Substitutions in a minibinder against a bacterial Imm33 domain protein

The target was a bacterial protein containing an immunity protein Imm33 domain. Its binding site combined a helix and loops near the N-terminus of the sequence used, a hydrophobic patch on a later helix, and the C-terminal tail. All structures and binding outcomes described here were predicted by computation, and none was measured.

Target sequence: MLWNFWNAWKIRKGIKKPIIFIENAGGCICTKSIFNGKTPIKWCFRVKSVAPEDNGWRFIGKSDSESYINIAENNVFLDFNTLANIDPSILMLYNMPVGTDLYIVKDKGKIRFFKTGTKEEIEIDYRSL

Starting minibinder, 63 residues: KSLFEQLVEAYERTQRKLAEAEARHAAGSDAEDEIEDLKLQLAYLDMFMRENFGISLEEAAAE

Computed backbone of the complex, before any changes:
């Protein structure tokens, strides 16, 4: 059965308190366009953390231009769980190492990850990650 | 901890919160909204794993 984003969104909209998927998951950075619901996440990468609270994850939206991304005020630091409540696909990435650089394809409700700049798909083994 | 282990723990933690809210409701406290919210959270967690991995958190948490 494929992930149904419409049904998932309907259930999530009824939930009043954010789900804590991962205790002490740390914070990450996404663009304001993702945070405000203007665009889905497209590009995901993990850099060396810049603070104890920072898990190193960085997220860029499908509609985000290079110029938009490069303006610091267009980016927000937020709890990883908070972003996962907006888009749970990022949960699959949490344990991947610094240097990870992937893009997301949502294909008929299935979440797929590819190495950025390639057609090489990454299989995620949820039991080992 | 693996993602699977993290999600089973999240499911179990949410189940405990639901049981506590149900006990308060049965004892006369107004917990109806909290119970509904926690039931939706459990449904969401389970649906995520079933649809993406074919794995039931409900069954895994019962072990």
């Amino acid at each position: 059965m494929l992930w149904n984003f419409w049904n998932a969104w309907k259930i999530r909209k009824g939930i009043k308190k954010p789900i804590i998927f991962i205790e002490n998951a740390g914070g990450c950075i996404c663009t304001k366009s993702i945070f405000n619901g203007k665009t889905p996440i497209k590009w995901c990468f993990r850099v060396k953390s810049v603070a104890p609270e920072d898990n190193g994850w960085r997220f860029i939206g499908k509609s985000d231009s290079e110029s938009y991304i490069n303006i610091a005020e267009n980016n927000v630091f937020l709890d990883f769980n908070t972003l996962a409540n907006i888009d749970p696909s990022i949960l699959m990435l949490y344990n991947m190492p610094v240097g990870t650089d992937l893009y997301i394809v949502k294909d008929k409700g299935k979440i797929r990850f590819f190495k950025t700049g390639t057609k090489e798909e990454i299989e995620i083994d949820y039991r080992s990650l | 901890k693996s993602l699977f282990e993290q999600l089973v723990e999240a499911y179990e933690r949410t189940q405990r919160k639901l049981a506590e809210a149900e006990a308060r409701h049965a004892a006369g406290s107004d917990a109806e909204d909290e119970i509904e919210d926690l039931k939706l959270q459990l449904a969401y967690l389970d649906m995520f794993m079933r649809e993406n991995f074919g794995i039931s958190l409900e069954e895994a948490a019962a072990e």

In the starting model, the binder's first helix lay against target residues Ile20 to Glu23, and its N-terminal end reached target Leu91, Met92 and the tail. The second helix ran along the target's N-terminal region. Each variant was made from the baseline, meaning the best design so far, and compared with it. Substitutions always refer to the binder.

Variant S2W/L3S was a much poorer predicted binder than the starting design. Binder Ser2, in the N-terminal loop, had only grazed the target, whereas Leu3 in the first helix had packed against target Leu91 and Met92. The variant could not be placed reliably, so loss of that hydrophobic packing was only a plausible cause.

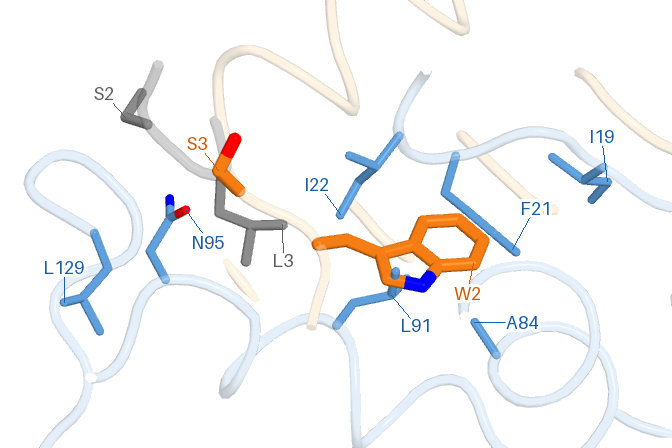
S2W/L3S laid onto the starting pose, with old side chains in gray, new ones in orange and target residues, including Leu91, Asn95 and Leu129, in blue. The close-ups each come from a single predicted structure, whose polar contacts are dashed; the text counts only contacts that most of the models share.

With F4W/A10L, both in the first helix, predicted binding was greatly reduced. Binder Trp4 kept the phenylalanine's contacts with target Tyr126 and Arg127. Binder Leu10 reached target Ile19 as well as Phe21, but binder Leu7 lost Phe21 and binder Leu45 lost Ile19. The larger residue at position 10 may have crowded its neighbors, although neither substitution was tested alone.

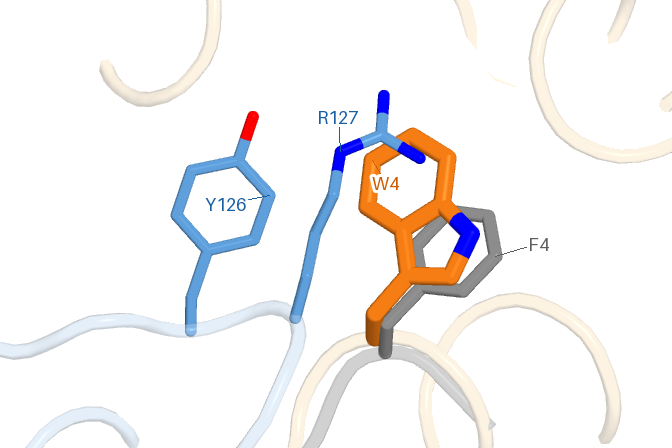
F4W beside target Tyr126 and Arg127.

The pair L3F/E51R sharply reduced predicted binding. No dependable bound arrangement emerged. Binder Glu51, in the second helix, had contacted target Met1, Leu2 and Trp3 and hydrogen bonded to the Asn4 backbone. Arginine reversed the charge there, while phenylalanine put a rigid ring at the position facing target Leu91 and Met92. Either could have spoiled the fit.

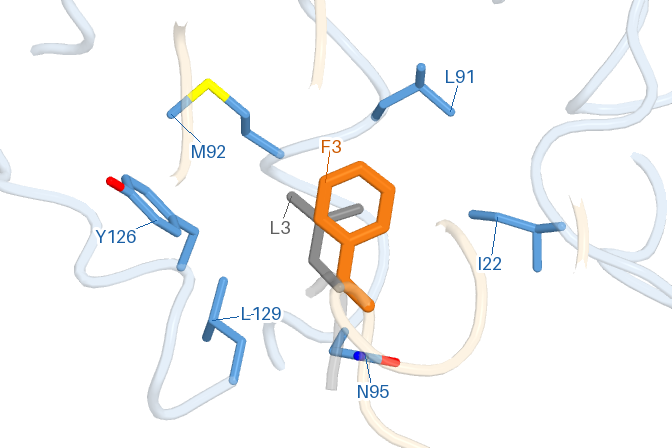
L3F with target Leu91, Met92, Tyr126 and Leu129.

S2W/E51Y gave a far poorer predicted binder. Binder Trp2 gained packing against target Ile22, Tyr94 and Asn95, but nearby Lys1 lost its hydrogen bond to target Asn95, and binder Phe4 lost target Tyr126. Binder Tyr51 kept target Trp3 and bonded to the backbone of Gly109 instead of Asn4. The added aromatic rings appeared to displace existing interactions.

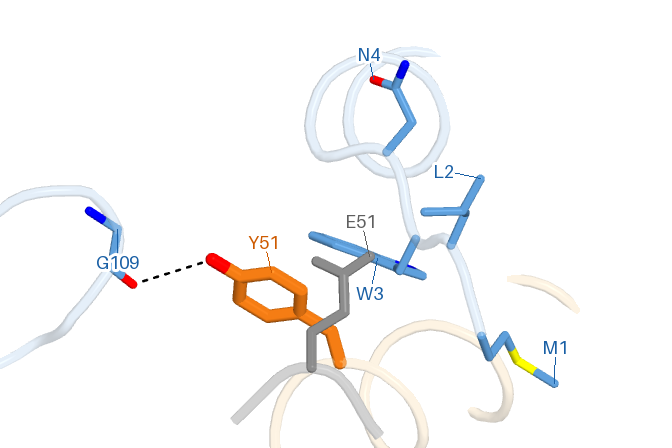
E51Y with target Met1 to Asn4 and Gly109.

For F4E/N52M, predicted binding was essentially unchanged, and the starting design remained the baseline. Binder Glu4 gave up contact with target Tyr126 but formed a salt bridge with Arg127. In the second helix, Met52 retained target Met92 and also reached Met1 and Trp3. These gains and losses may have offset each other.

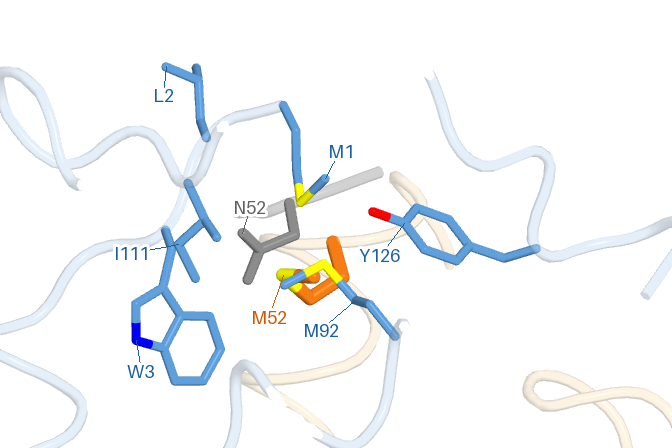
N52M among target Met1, Trp3 and Met92.

L40D/Y44A, in the second helix, reduced predicted binding. Binder Tyr44 had spanned target Ile11, Arg12, Ile15, Ile19 and Phe21, whereas alanine only brushed Ile19. Binder Leu40 had rested on target Gly14 and Ile15, and aspartate made no lasting contact. Uncovering this largely nonpolar surface probably accounted for the decline.

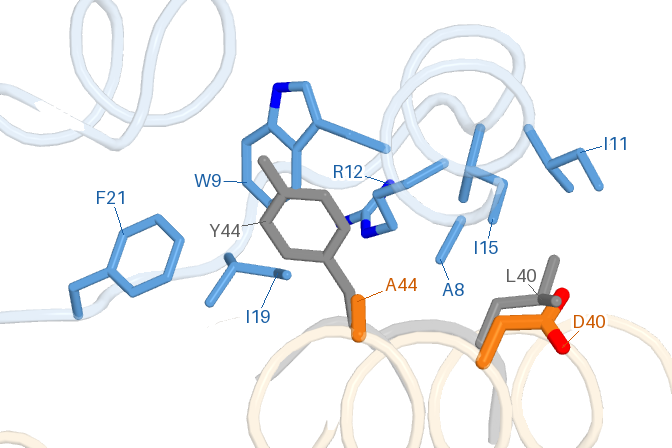
L40D/Y44A with target Ile11, Arg12, Ile15, Ile19 and Phe21.

Variant K1A/F48V was a poorer predicted binder. Phe48, in the binder's second helix, had packed against target Pro88 and Leu91, but the shorter valine reached only Pro88. Binder residue 1 also lost its backbone hydrogen bond to target Asn95. New contact between binder Phe53 and target Leu91 apparently did not compensate.

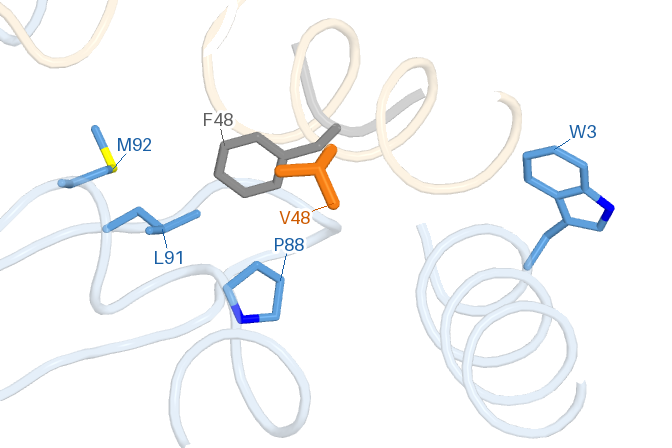
F48V with target Trp3, Pro88, Leu91 and Met92.

Predicted binding was much reduced by R13W/L40I. Arg13, in the binder's first helix, had formed a salt bridge with target Glu23 and a hydrogen bond to the Ile20 backbone, a combination tryptophan cannot supply. Isoleucine changed the branching of the side chain facing target Gly14 and Ile15. The modelled complex was too uncertain to show which change mattered.

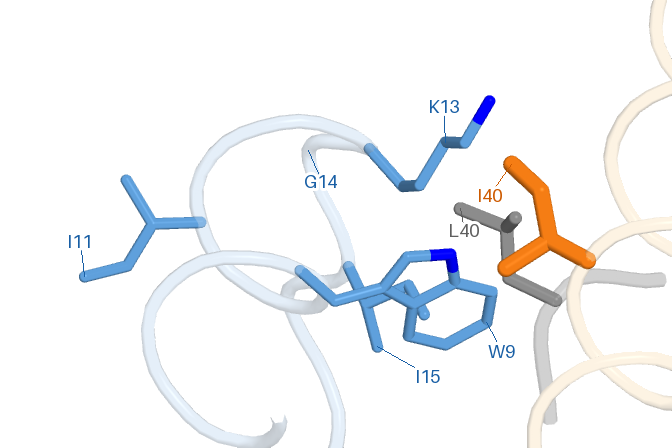
L40I near target Ile11, Gly14 and Ile15.

L3A/D37S produced a much poorer predicted binder. Binder Ala3 scarcely reached target Leu91 and Met92. In the second helix, Ser37 still hydrogen bonded to target Lys16 but lacked the aspartate's packing against it. The binder shifted on the target, consistent with Leu3 having served as an anchor.

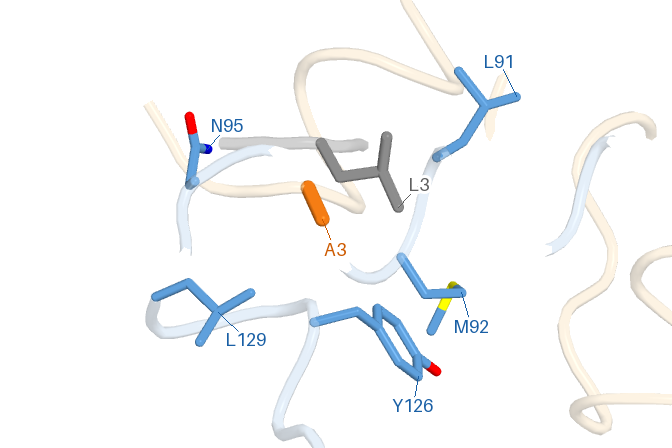
L3A with target Leu91, Met92, Asn95 and Leu129.

With Q6H/A43E, predicted binding was improved, and this variant became the baseline. His6, in the binder's first helix, packed against target Ile22 as glutamine had. In the second helix, Ala43 had made no stable contact, whereas glutamate lay against target Trp9 and formed a salt bridge with Lys13. Binder Ser2 also engaged target Arg127 and Ser128, although some second-helix packing was lost. The new charge pair offered a plausible explanation, but its effect could not be separated from that of the histidine.

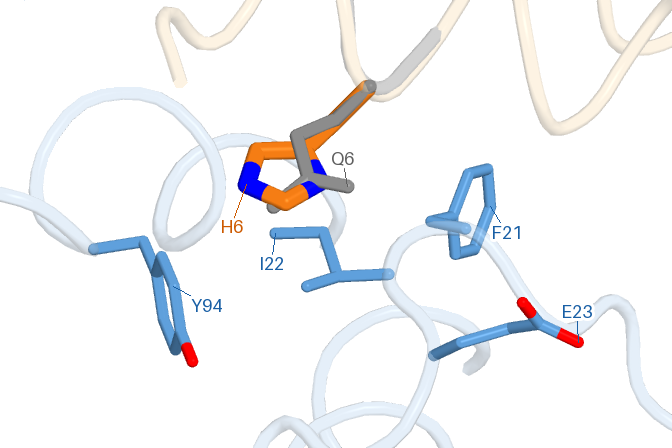
Q6H beside target Phe21, Ile22, Glu23 and Tyr94.

S2D/R13W reduced predicted binding relative to the new baseline. Binder Trp13 had no persistent contact, forfeiting arginine's bonds to target Ile20 and Glu23. Binder Asp2 bonded to the backbone of target Ser128 instead of Arg127. Both variants containing R13W fared worse, suggesting that this polar spot favored arginine.

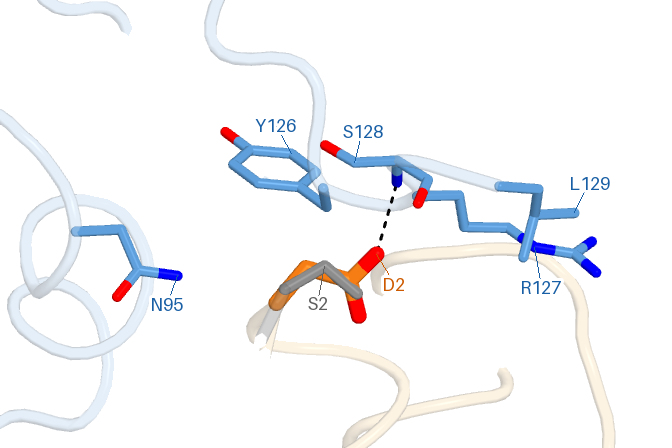
S2D with target Asn95 and Tyr126 to Leu129.

Variant S2T/Q41Y was a far poorer predicted binder. Binder Thr2 stayed against the target's tail but lost the hydrogen bond to Arg127. In the second helix, Tyr41 kept glutamine's contact with target Ile19 and added a bond to the Ile20 backbone. However, binder Glu43 lost target Trp9 and binder Tyr44 lost target Phe21, so the new ring may have disturbed the seating of the helix.

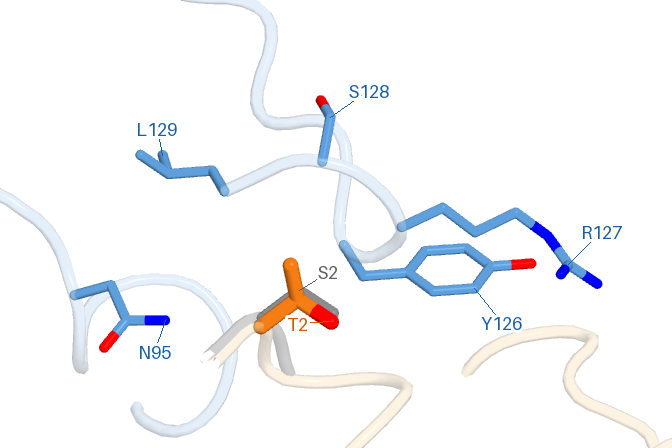
S2T alongside target Arg127, Ser128 and Leu129.

After F48Y/N52Y, predicted binding was greatly reduced. Binder Phe48 had contacted target Trp6, Pro88 and Leu91 in this baseline. Tyrosine kept only Pro88 of these, adding target Ala8 and a hydrogen bond to the Ile86 backbone. Binder residue 52, previously in marginal contact, now packed against target Ile111. The binder moved and lost hydrogen bonds at its N-terminus, possibly to accommodate a hydroxyl group in a nonpolar site.

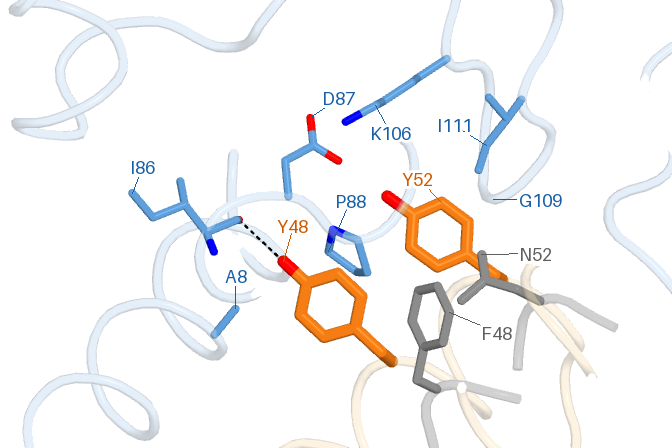
F48Y/N52Y with target Ala8, Ile86, Pro88 and Ile111.

L3V/D33Q yielded a poorer predicted binder. Binder Val3 preserved the backbone hydrogen bond with target Leu129 but lost leucine's packing against Leu91, Met92 and Tyr126, and the binder shifted. Position 33, in the second helix, went from grazing target Lys16 to no regular contact, making the shorter side chain at position 3 the likelier cause.

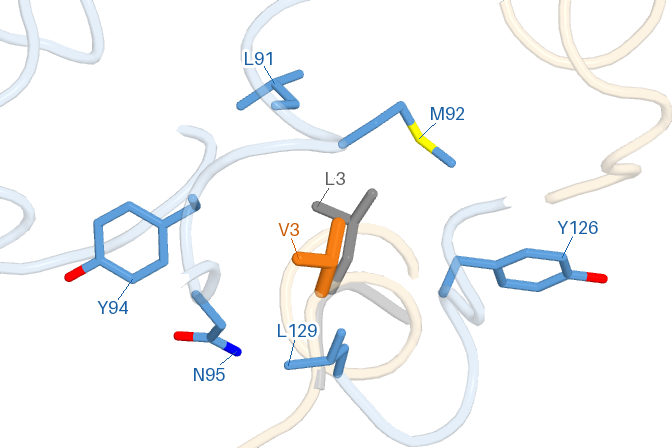
L3V with target Leu91, Met92, Tyr126 and Leu129.

Variant K17E/L57M was a better predicted binder and was carried forward as the baseline. Neither position 17 in the first helix nor position 57 in the third held a contact with the target before or after, so direct contacts did not explain the gain. Elsewhere, binder Leu3, Arg13 and Leu40 gained packing against target Leu129, Ile20 and Gly14, respectively, while binder Ser2 loosened from the target's tail.

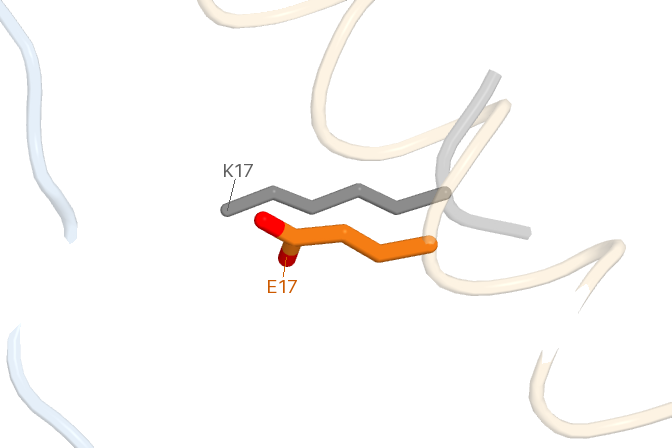
K17E, with no target residue near enough to be drawn.

D33E/N52F left predicted binding about the same and was not adopted. Binder Glu33 only skimmed target Lys16. Binder Phe52 kept asparagine's contact with target Met92 and added Met1, Trp3 and Ile111, while binder Phe48 lost Met92. The extra nonpolar contact brought no evident net benefit.

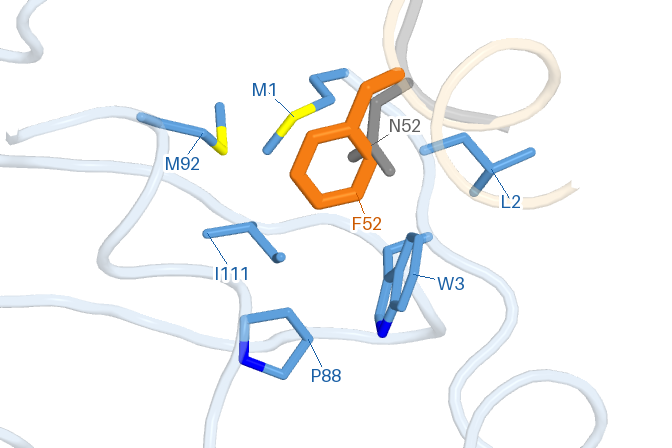
N52F among target Met1, Trp3, Met92 and Ile111.

With S2R/N52R, predicted binding was effectively unchanged, and the baseline was retained. Where serine had made only glancing contact, binder Arg2 bonded to the backbone of target Arg127 and lay against Ser128 and Leu129. Binder Arg52 still contacted target Met92. Losses elsewhere, including binder Leu3's packing against target Leu129, may have cancelled any gain.

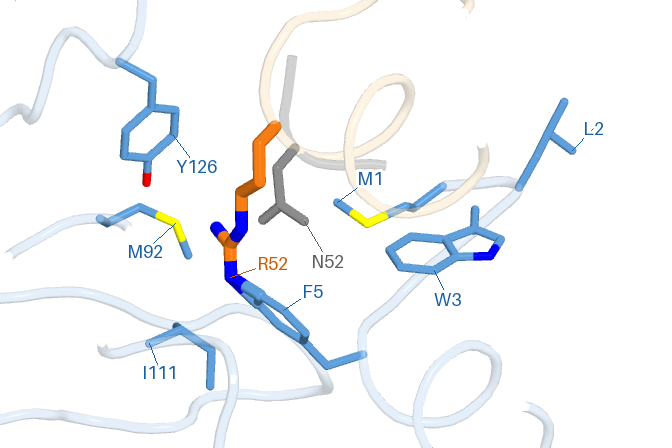
N52R with target Met1, Trp3, Met92 and Tyr126.

The best design overall carried Q6H/K17E/A43E/L57M. It was a much better predicted binder than the starting design, and its interface was modelled with confidence.

Final sequence: KSLFEHLVEAYERTQRELAEAEARHAAGSDAEDEIEDLKLQLEYLDMFMRENFGISMEEAAAE

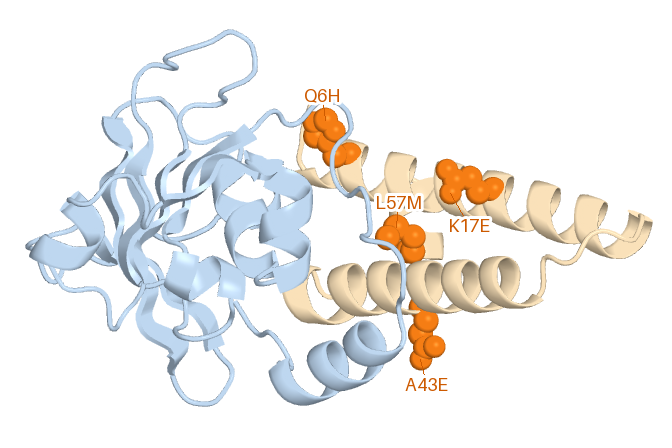
The final complex, with the target in pale blue, the binder in pale orange and side chains that differ from the start as orange spheres.

The predictions favored a closely fitted hydrophobic interface with a few polar anchors, although every variant paired two substitutions and individual roles were therefore inferred. Leucine was preferred at binder position 3, against target Leu91 and Met92, as variants with smaller or aromatic residues all fared worse. On the second helix, the predictions favored Leu40 and the large ring of Tyr44 over the surface around target Ile15, and nonpolar Phe48 against target Pro88 and Leu91. Binder Leu45 and Met47 extended this face but were not varied. The favored polar residues were binder Arg13 opposite target Glu23, Asp37 at target Lys16 and Glu51 at target Trp3 and Asn4.

Predicted gains came with His6 plus Glu43 and with Glu17 plus Met57. In the final model, binder Glu43 packed against target Ile11 without its earlier salt bridge, so that bridge did not appear essential. Binder position 52 accepted methionine, phenylalanine or arginine without net gain. The predictions argued against trimming the hydrophobic anchors, removing the charge at binder position 13 or 51, adding a hydroxyl at 48, or adding bulk at 10 or 41, even where the larger side chain made new contacts.